The starting design is a 125-residue nanobody set against a PDZ domain-containing protein from an unclassified Colwellia, and the target sequence may be just one domain of that protein. Every structure and binding outcome here comes from computational prediction, and none has been measured.

Target: MQYRKKLVILLFVLFSVNSFAGDKKIKIGVTWDYTASGFFSPEVDELIVNKVIANSPAEKAGLKVGDKVLSLEGCNIPGCPASKVKGYLKSDSGTELHLVIENNKGVVENLMITVG

Starting nanobody: QVQLVESGGGSVQAGGSLRLSCAASGSISSIVLMGWFRQAPGKEREGVAALRWSDGSTYYANSVKGRFTVSLDNAKNTVYLQMNSLKPEDTALYYCAAAVGIGVSPRGGDWYDYWGQGTQVTVSA

Here is the predicted structure of the unmutated complex.
Amino acid sequence: MQYRKKLVILLFVLFSVNSFAGDKKIKIGVTWDYTASGFFSPEVDELIVNKVIANSPAEKAGLKVGDKVLSLEGCNIPGCPASKVKGYLKSDSGTELHLVIENNKGVVENLMITVG
Amino acid sequence: QVQLVESGGGSVQAGGSLRLSCAASGSISSIVLMGWFRQAPGKEREGVAALRWSDGSTYYANSVKGRFTVSLDNAKNTVYLQMNSLKPEDTALYYCAAAVGIGVSPRGGDWYDYWGQGTQVTVSA
Repeated sequence: MQYRKKLVILLFVLFSVNSFAGDKKIKIGVTWDYTASGFFSPEVDELIVNKVIANSPAEKAGLKVGDKVLSLEGCNIPGCPASKVKGYLKSDSGTELHLVIENNKGVVENLMITVG
Repeated sequence: QVQLVESGGGSVQAGGSLRLSCAASGSISSIVLMGWFRQAPGKEREGVAALRWSDGSTYYANSVKGRFTVSLDNAKNTVYLQMNSLKPEDTALYYCAAAVGIGVSPRGGDWYDYWGQGTQVTVSA
């Protein structure tokens, strides 16, 4: 997504702030790039960090833009049901989520994110 | 938030046709999949047809292939289910459902995040 517009988008944002209200729902503080296969019970093929919100649980855990999730709570990607991925990402506050990621240098890391 | 409102249900004799509509409103730019599901009394809800919002690709349960067609009118944000050659076995409460992208879902555990109220389809012999 290109930077929005200049002054026009700024004015529009003041009237409609739904896209900016995302920090009210900061469970872990990540937006995702992902692909999934299937229609009634899709499985996640790829899950990649698109953005990390400042001061979020994800940032504190060391998650970086471009990190590729290989496993979430032991559910391997590709292949993890999308319903499980959504469920883990919506865990209650205080839940520790265990991720295995591959960073942009190809190094596999284990991370723990405490849901906010 | 996404709101879904179904319409077009009714009674028809076997062999007849009905078209269901599902009007979507709210944060519809977040929708990635739309699905039609149905539930007959005493049975579990089952998938009937689905459509990927981005490219219009479709998928059908084997029991309805060749008889049902799902389509999208982007201008009206409305998904249709055209049901032809209806059979008594198609009698059910039909639901429209929408899945939003990962990371914007308001619910955990379920792929389809938003559901309509349902519209009844009754097919008499």

Residues are numbered sequentially along each chain, not by an antibody scheme. The binder sits on two patches. One is a target loop bearing Phe39 and Phe40, which is cradled by the binder's Leu33 in CDR1, Phe37 in the framework, Ala50, Arg52 and Tyr59 in CDR2, and Tyr112 in CDR3.

The other is a target helix and the strand beside it, covered by CDR3. The binder's Ile102 lies between the two, while its Val100, Ser105, Trp111 and Asp113 gather around the target's helical Lys86. This design is our first running best.

We begin with valine in place of Ile102: predicted binding deteriorates versus the running best. The isoleucine nestles among the target's Trp32, Tyr34, Val85 and Lys86, whereas the mutant cannot be placed reliably. Valine is one carbon shorter and probably underfills this hydrophobic pocket. We keep isoleucine.

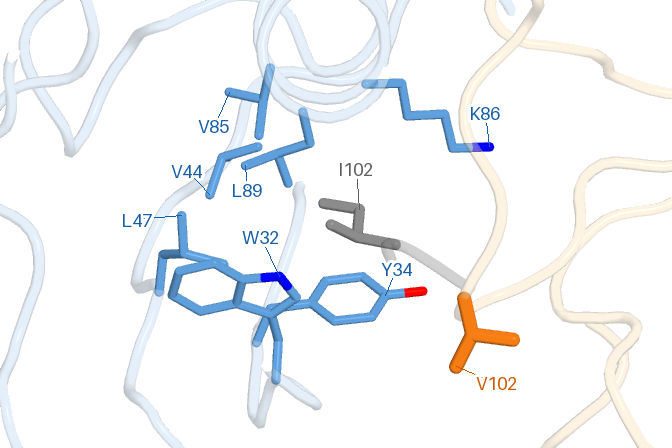
Valine (orange) in place of Ile102 (gray), overlaid on the earlier pose, with target residues including Trp32, Tyr34, Val85 and Lys86 in blue. These views use one predicted model apiece and draw its polar contacts as dashes; some don't hold up in repeat predictions, and the text doesn't count them.

For arginine in place of Val100, the predicted effect on binding is essentially null. The binder shifts on the target, but this CDR3 position still hydrogen-bonds to the target's Lys86 through its backbone. A main-chain bond needs no particular side chain, which may explain the tolerance. Valine stays.

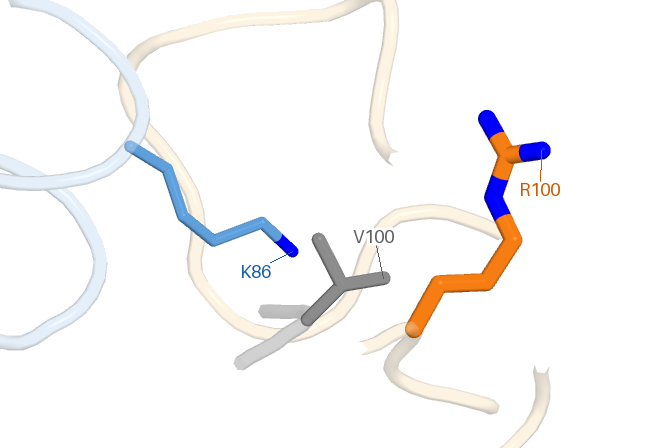
Arginine in place of Val100, with the target's Lys86.

What asparagine in place of Gly109 does, basically, is leave predicted binding as it was. The CDR3 glycine grazes the target's Ser83, Lys86 and Gly87. The asparagine brushes only Ser83, as the binder settles somewhat differently. Such light contacts seem to matter little, and we retain glycine.

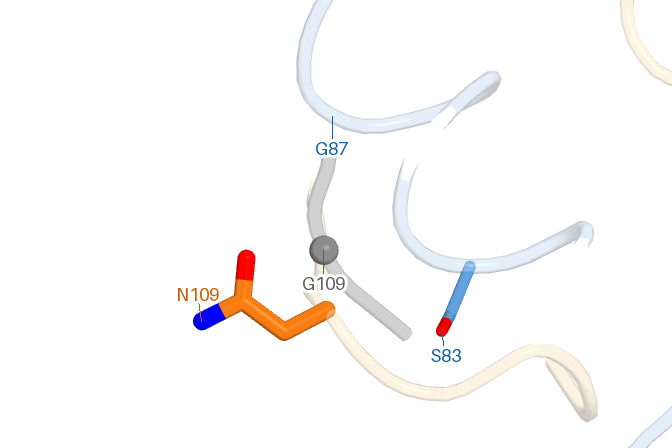
Asparagine in place of Gly109, with the target's Ser83 and Gly87.

With serine in place of Gly101, the binding outlook is likely neutral. This CDR3 glycine skims the target's Tyr34, and serine adds only a faint touch on Lys86. A small polar side chain apparently offers the aromatic ring little, so the running best stands.

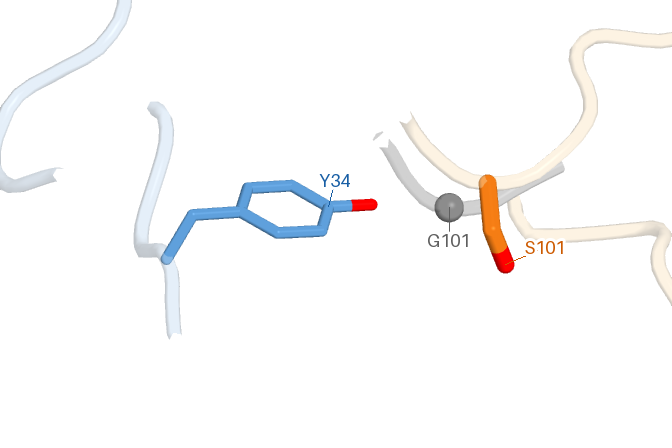
Serine in place of Gly101, with the target's Tyr34.

With the running best as the baseline, glutamine in place of Arg52 lowers predicted affinity. The arginine rests against the target's Phe39, and without it no dependable binding arrangement emerges. Arginine's long chain and flat, charged tip suit an aromatic ring, and the shorter, neutral glutamine may be a poor substitute. Arginine remains.

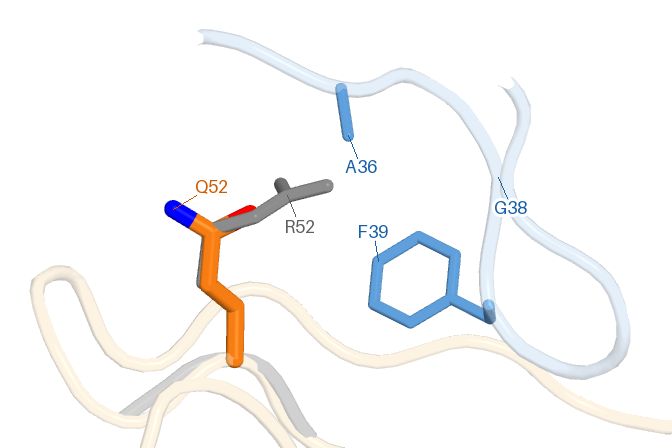
Glutamine in place of Arg52, overlaid on the earlier pose, with the target's Ala36, Gly38 and Phe39.

Next comes threonine in place of Asp110: predicted binding improves greatly over the running best. Both side chains at this CDR3 position make only glancing contact with the target's Ser83 and Lys86, so the contacts do not explain the gain. Removing a charge or adding a β-branched residue might favor a better loop shape, but that is conjecture. This mutant becomes the running best.

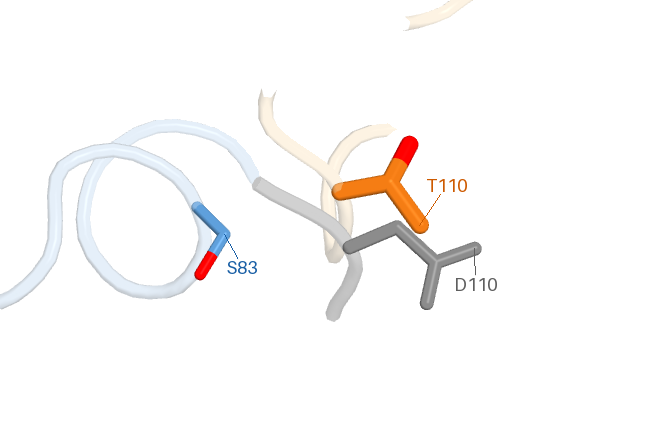
Threonine in place of Asp110, with the target's Ser83.

The predicted effect of histidine in place of Leu33 is favorable. Leucine and histidine both lie against the target's Phe39, so the partner is unchanged. A flat imidazole may meet the phenyl ring better than a branched aliphatic group does. We carry His33 forward alongside Thr110.

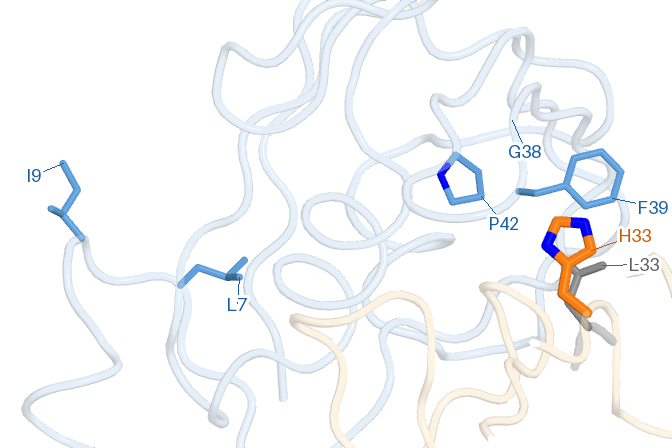
Histidine in place of Leu33, with target residues including Gly38, Phe39 and Pro42.

Histidine in place of Tyr59 basically leaves predicted binding where it was. Either ring leans on the target's Phe39 and Phe40, which suggests that a smaller aromatic can do the job and the tyrosine hydroxyl is dispensable. With nothing gained, tyrosine stays.

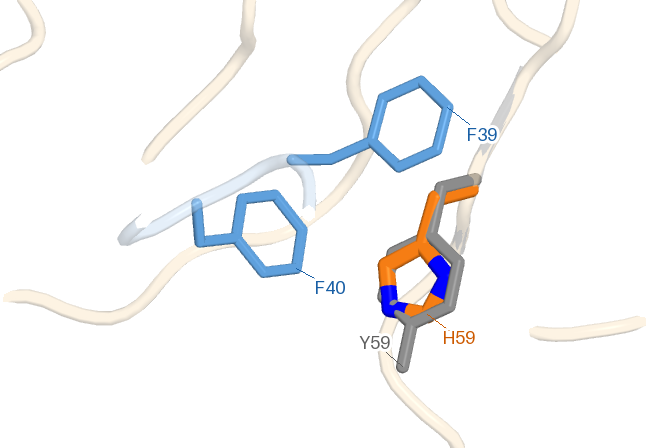
Histidine in place of Tyr59, with the target's Phe39 and Phe40 and the earlier binder overlaid on the new pose.

For arginine in place of Tyr112, the binding outlook is likely strongly negative. The tyrosine does two things: it presses against the target's Phe39 and Phe40, and it hydrogen-bonds to the backbone of Phe39. The mutant finds no trustworthy placement. A flexible, charged chain presumably cannot reproduce that pairing of a rigid ring with a well-positioned hydroxyl, so we keep tyrosine.

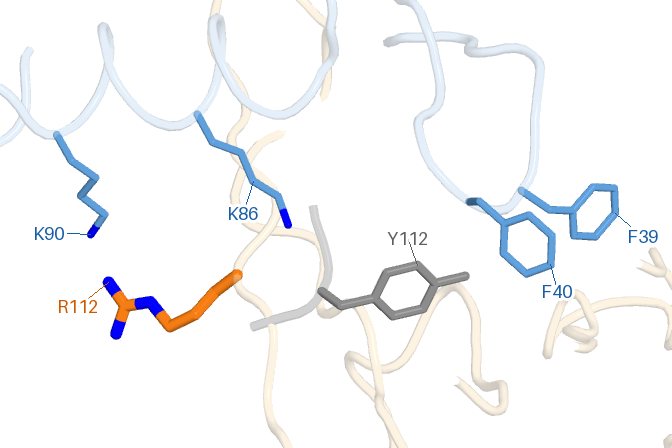
Arginine in place of Tyr112, overlaid on the earlier pose, with the target's Phe39, Phe40, Lys86 and Lys90.

Against the running best, tryptophan in place of Asp113 sharply lowers predicted affinity. The aspartate forms a salt bridge with the target's Lys86, while the mutant's position on the target is left uncertain. Tryptophan removes the lysine's countercharge and adds considerable bulk, and either could be responsible. Aspartate is retained.

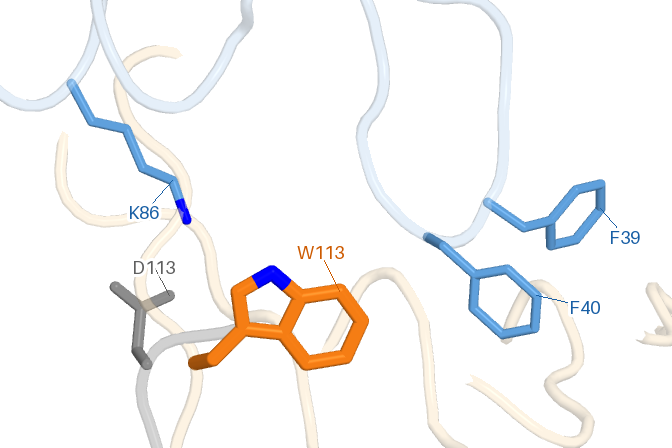
Tryptophan in place of Asp113, overlaid on the earlier pose, with the target's Phe39, Phe40 and Lys86.

Now take proline in place of Gly101: predicted binding improves over the running best. Glycine only skims the target's Tyr34 and Lys86, but proline sits firmly against Tyr34. Next door, the binder's Ile102 gives up a backbone hydrogen bond to Tyr34 and gains packing against Lys86, both differences from the running best.

Proline's ring pairs well with aromatics and also stiffens a loop. Serine offers neither feature, which may be why it made little difference here. Pro101 joins His33 and Thr110 in the running best.

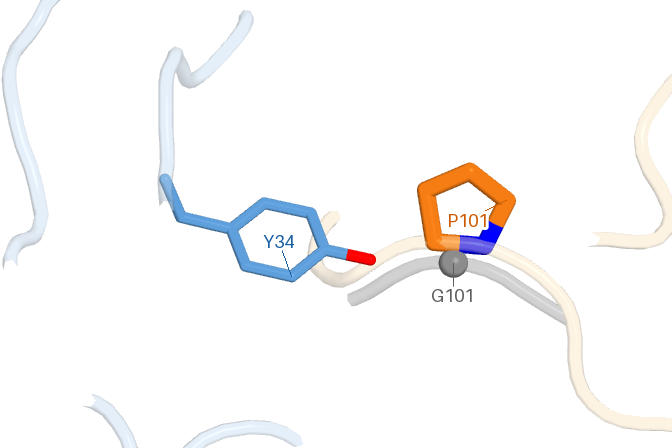
Proline in place of Gly101, with the target's Tyr34.

Threonine in place of Ile28 has about no effect on predicted binding. Neither residue at this CDR1 position keeps up any contact with the target, so the change in polarity probably goes unfelt at the interface. We leave isoleucine there.

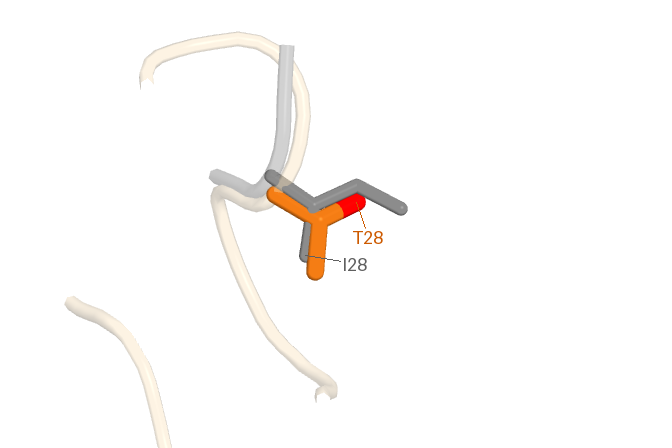
Threonine in place of Ile28, with no target residue near enough to be drawn.

What phenylalanine in place of Ile102 does is greatly reduce predicted binding. The ring keeps isoleucine's target partners, Trp32, Tyr34, Val85 and Lys86, and also reaches Val44, Leu47, Ala82 and Leu89. Meanwhile, the binder's Pro101 loses its seat on Tyr34.

Touching more of the target need not mean fitting it better. The larger side chain may wedge into the pocket at the expense of the surrounding loop. Isoleucine stays.

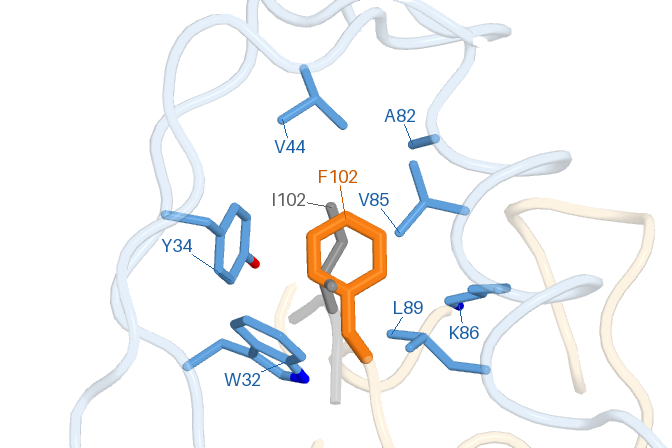
Phenylalanine in place of Ile102, with target residues including Trp32, Tyr34, Val44, Val85 and Leu89.

With tryptophan in place of Ser105, the outlook for binding is likely very unfavorable. The serine tucks against the target's Lys86 and uses its backbone to hydrogen-bond to Lys90. Tryptophan merely leans on Lys90, losing both of those interactions. Its bulk probably keeps this stretch of CDR3 from lying close to the helix, and we retain serine.

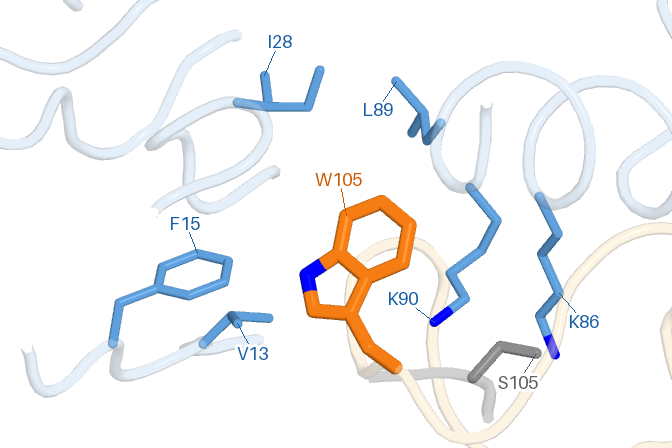
Tryptophan in place of Ser105, with target residues including Lys86, Leu89 and Lys90 and the earlier binder overlaid on the new pose.

Taking the running best as the baseline, proline in place of Gly109 lowers predicted affinity steeply. In the current design, the glycine makes a main-chain hydrogen bond with the backbone of the target's Ser83, and proline reduces this to a passing touch.

Proline has no amide hydrogen and restricts the backbone's angles, and either could break the bond. Asparagine, tolerated here in the starting design, has neither limitation. We keep glycine.

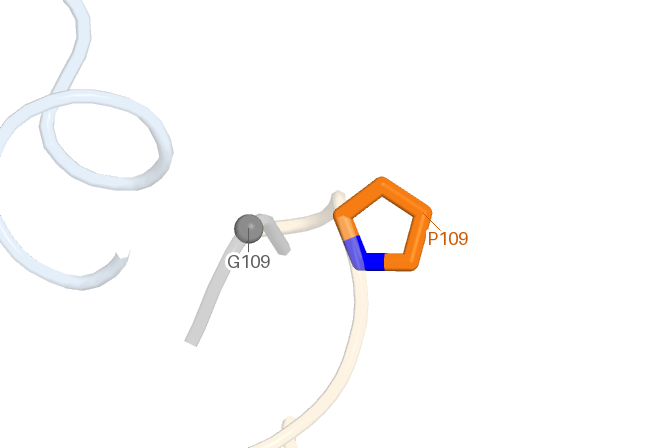
Proline in place of Gly109, with the earlier binder overlaid on the new pose and no target residue near enough to be drawn.

Consider methionine in place of Ile102: predicted binding deteriorates markedly versus the running best. Methionine still meets the target's Tyr34, Val85 and Lys86, but exchanges Trp32 for Ala82. The binder's Gly109 also loses its backbone bond with the target's Ser83.

Valine, phenylalanine and methionine are all hydrophobic, yet all fare worse. The pocket therefore seems to select for isoleucine's particular size and branching, and isoleucine remains.

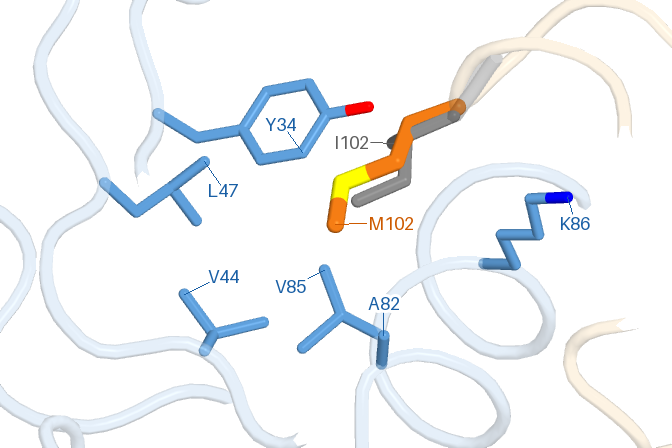
Methionine in place of Ile102, with target residues including Tyr34, Ala82, Val85 and Lys86 and the earlier binder overlaid on the new pose.

The best design overall carries histidine in place of Leu33, proline in place of Gly101 and threonine in place of Asp110. It is predicted to bind far better than the starting design, and its interface is modelled with confidence.

Final nanobody: QVQLVESGGGSVQAGGSLRLSCAASGSISSIVHMGWFRQAPGKEREGVAALRWSDGSTYYANSVKGRFTVSLDNAKNTVYLQMNSLKPEDTALYYCAAAVPIGVSPRGGTWYDYWGQGTQVTVSA

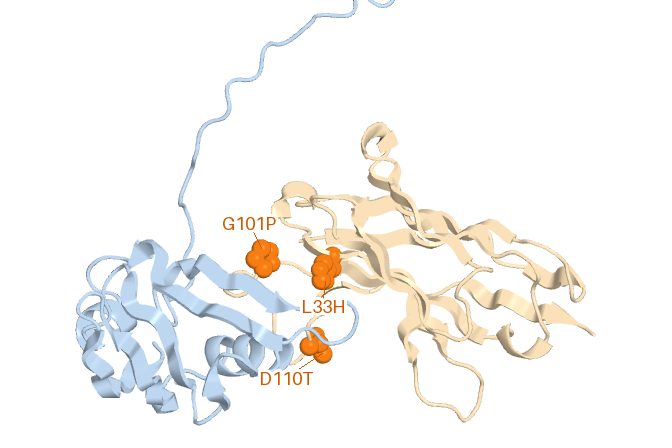
The whole final complex, with the target in pale blue, the binder in pale orange and the changed side chains His33, Pro101 and Thr110 as orange spheres.

Around the target's Phe39 and Phe40, the predictions favor flat side chains on the binder: histidine at 33, arginine at 52, tyrosine or histidine at 59, and tyrosine at 112, which also bonds to the target's backbone. The binder's Phe37 and Ala50 complete this cradle, though neither is varied here.

At the helix and strand, the predictions favor isoleucine at binder position 102, with proline at 101 against the target's Tyr34. The target's Lys86 is best served by aspartate at 113, a small serine at 105, and backbone hydrogen bonds from position 100 and the untested Trp111. Glycine at 109 permits a backbone bond to the target's Ser83, and threonine is strongly preferred to aspartate at 110 for reasons the contacts leave open.

The predictions argue against shrinking, enlarging or unbranching the binder's Ile102, and against tryptophan at 105 or 113, proline at 109, glutamine at 52 and arginine at 112. Above all, they favor a close fit that preserves the backbone bonds and salt bridge along the target's helix over simply adding bulk.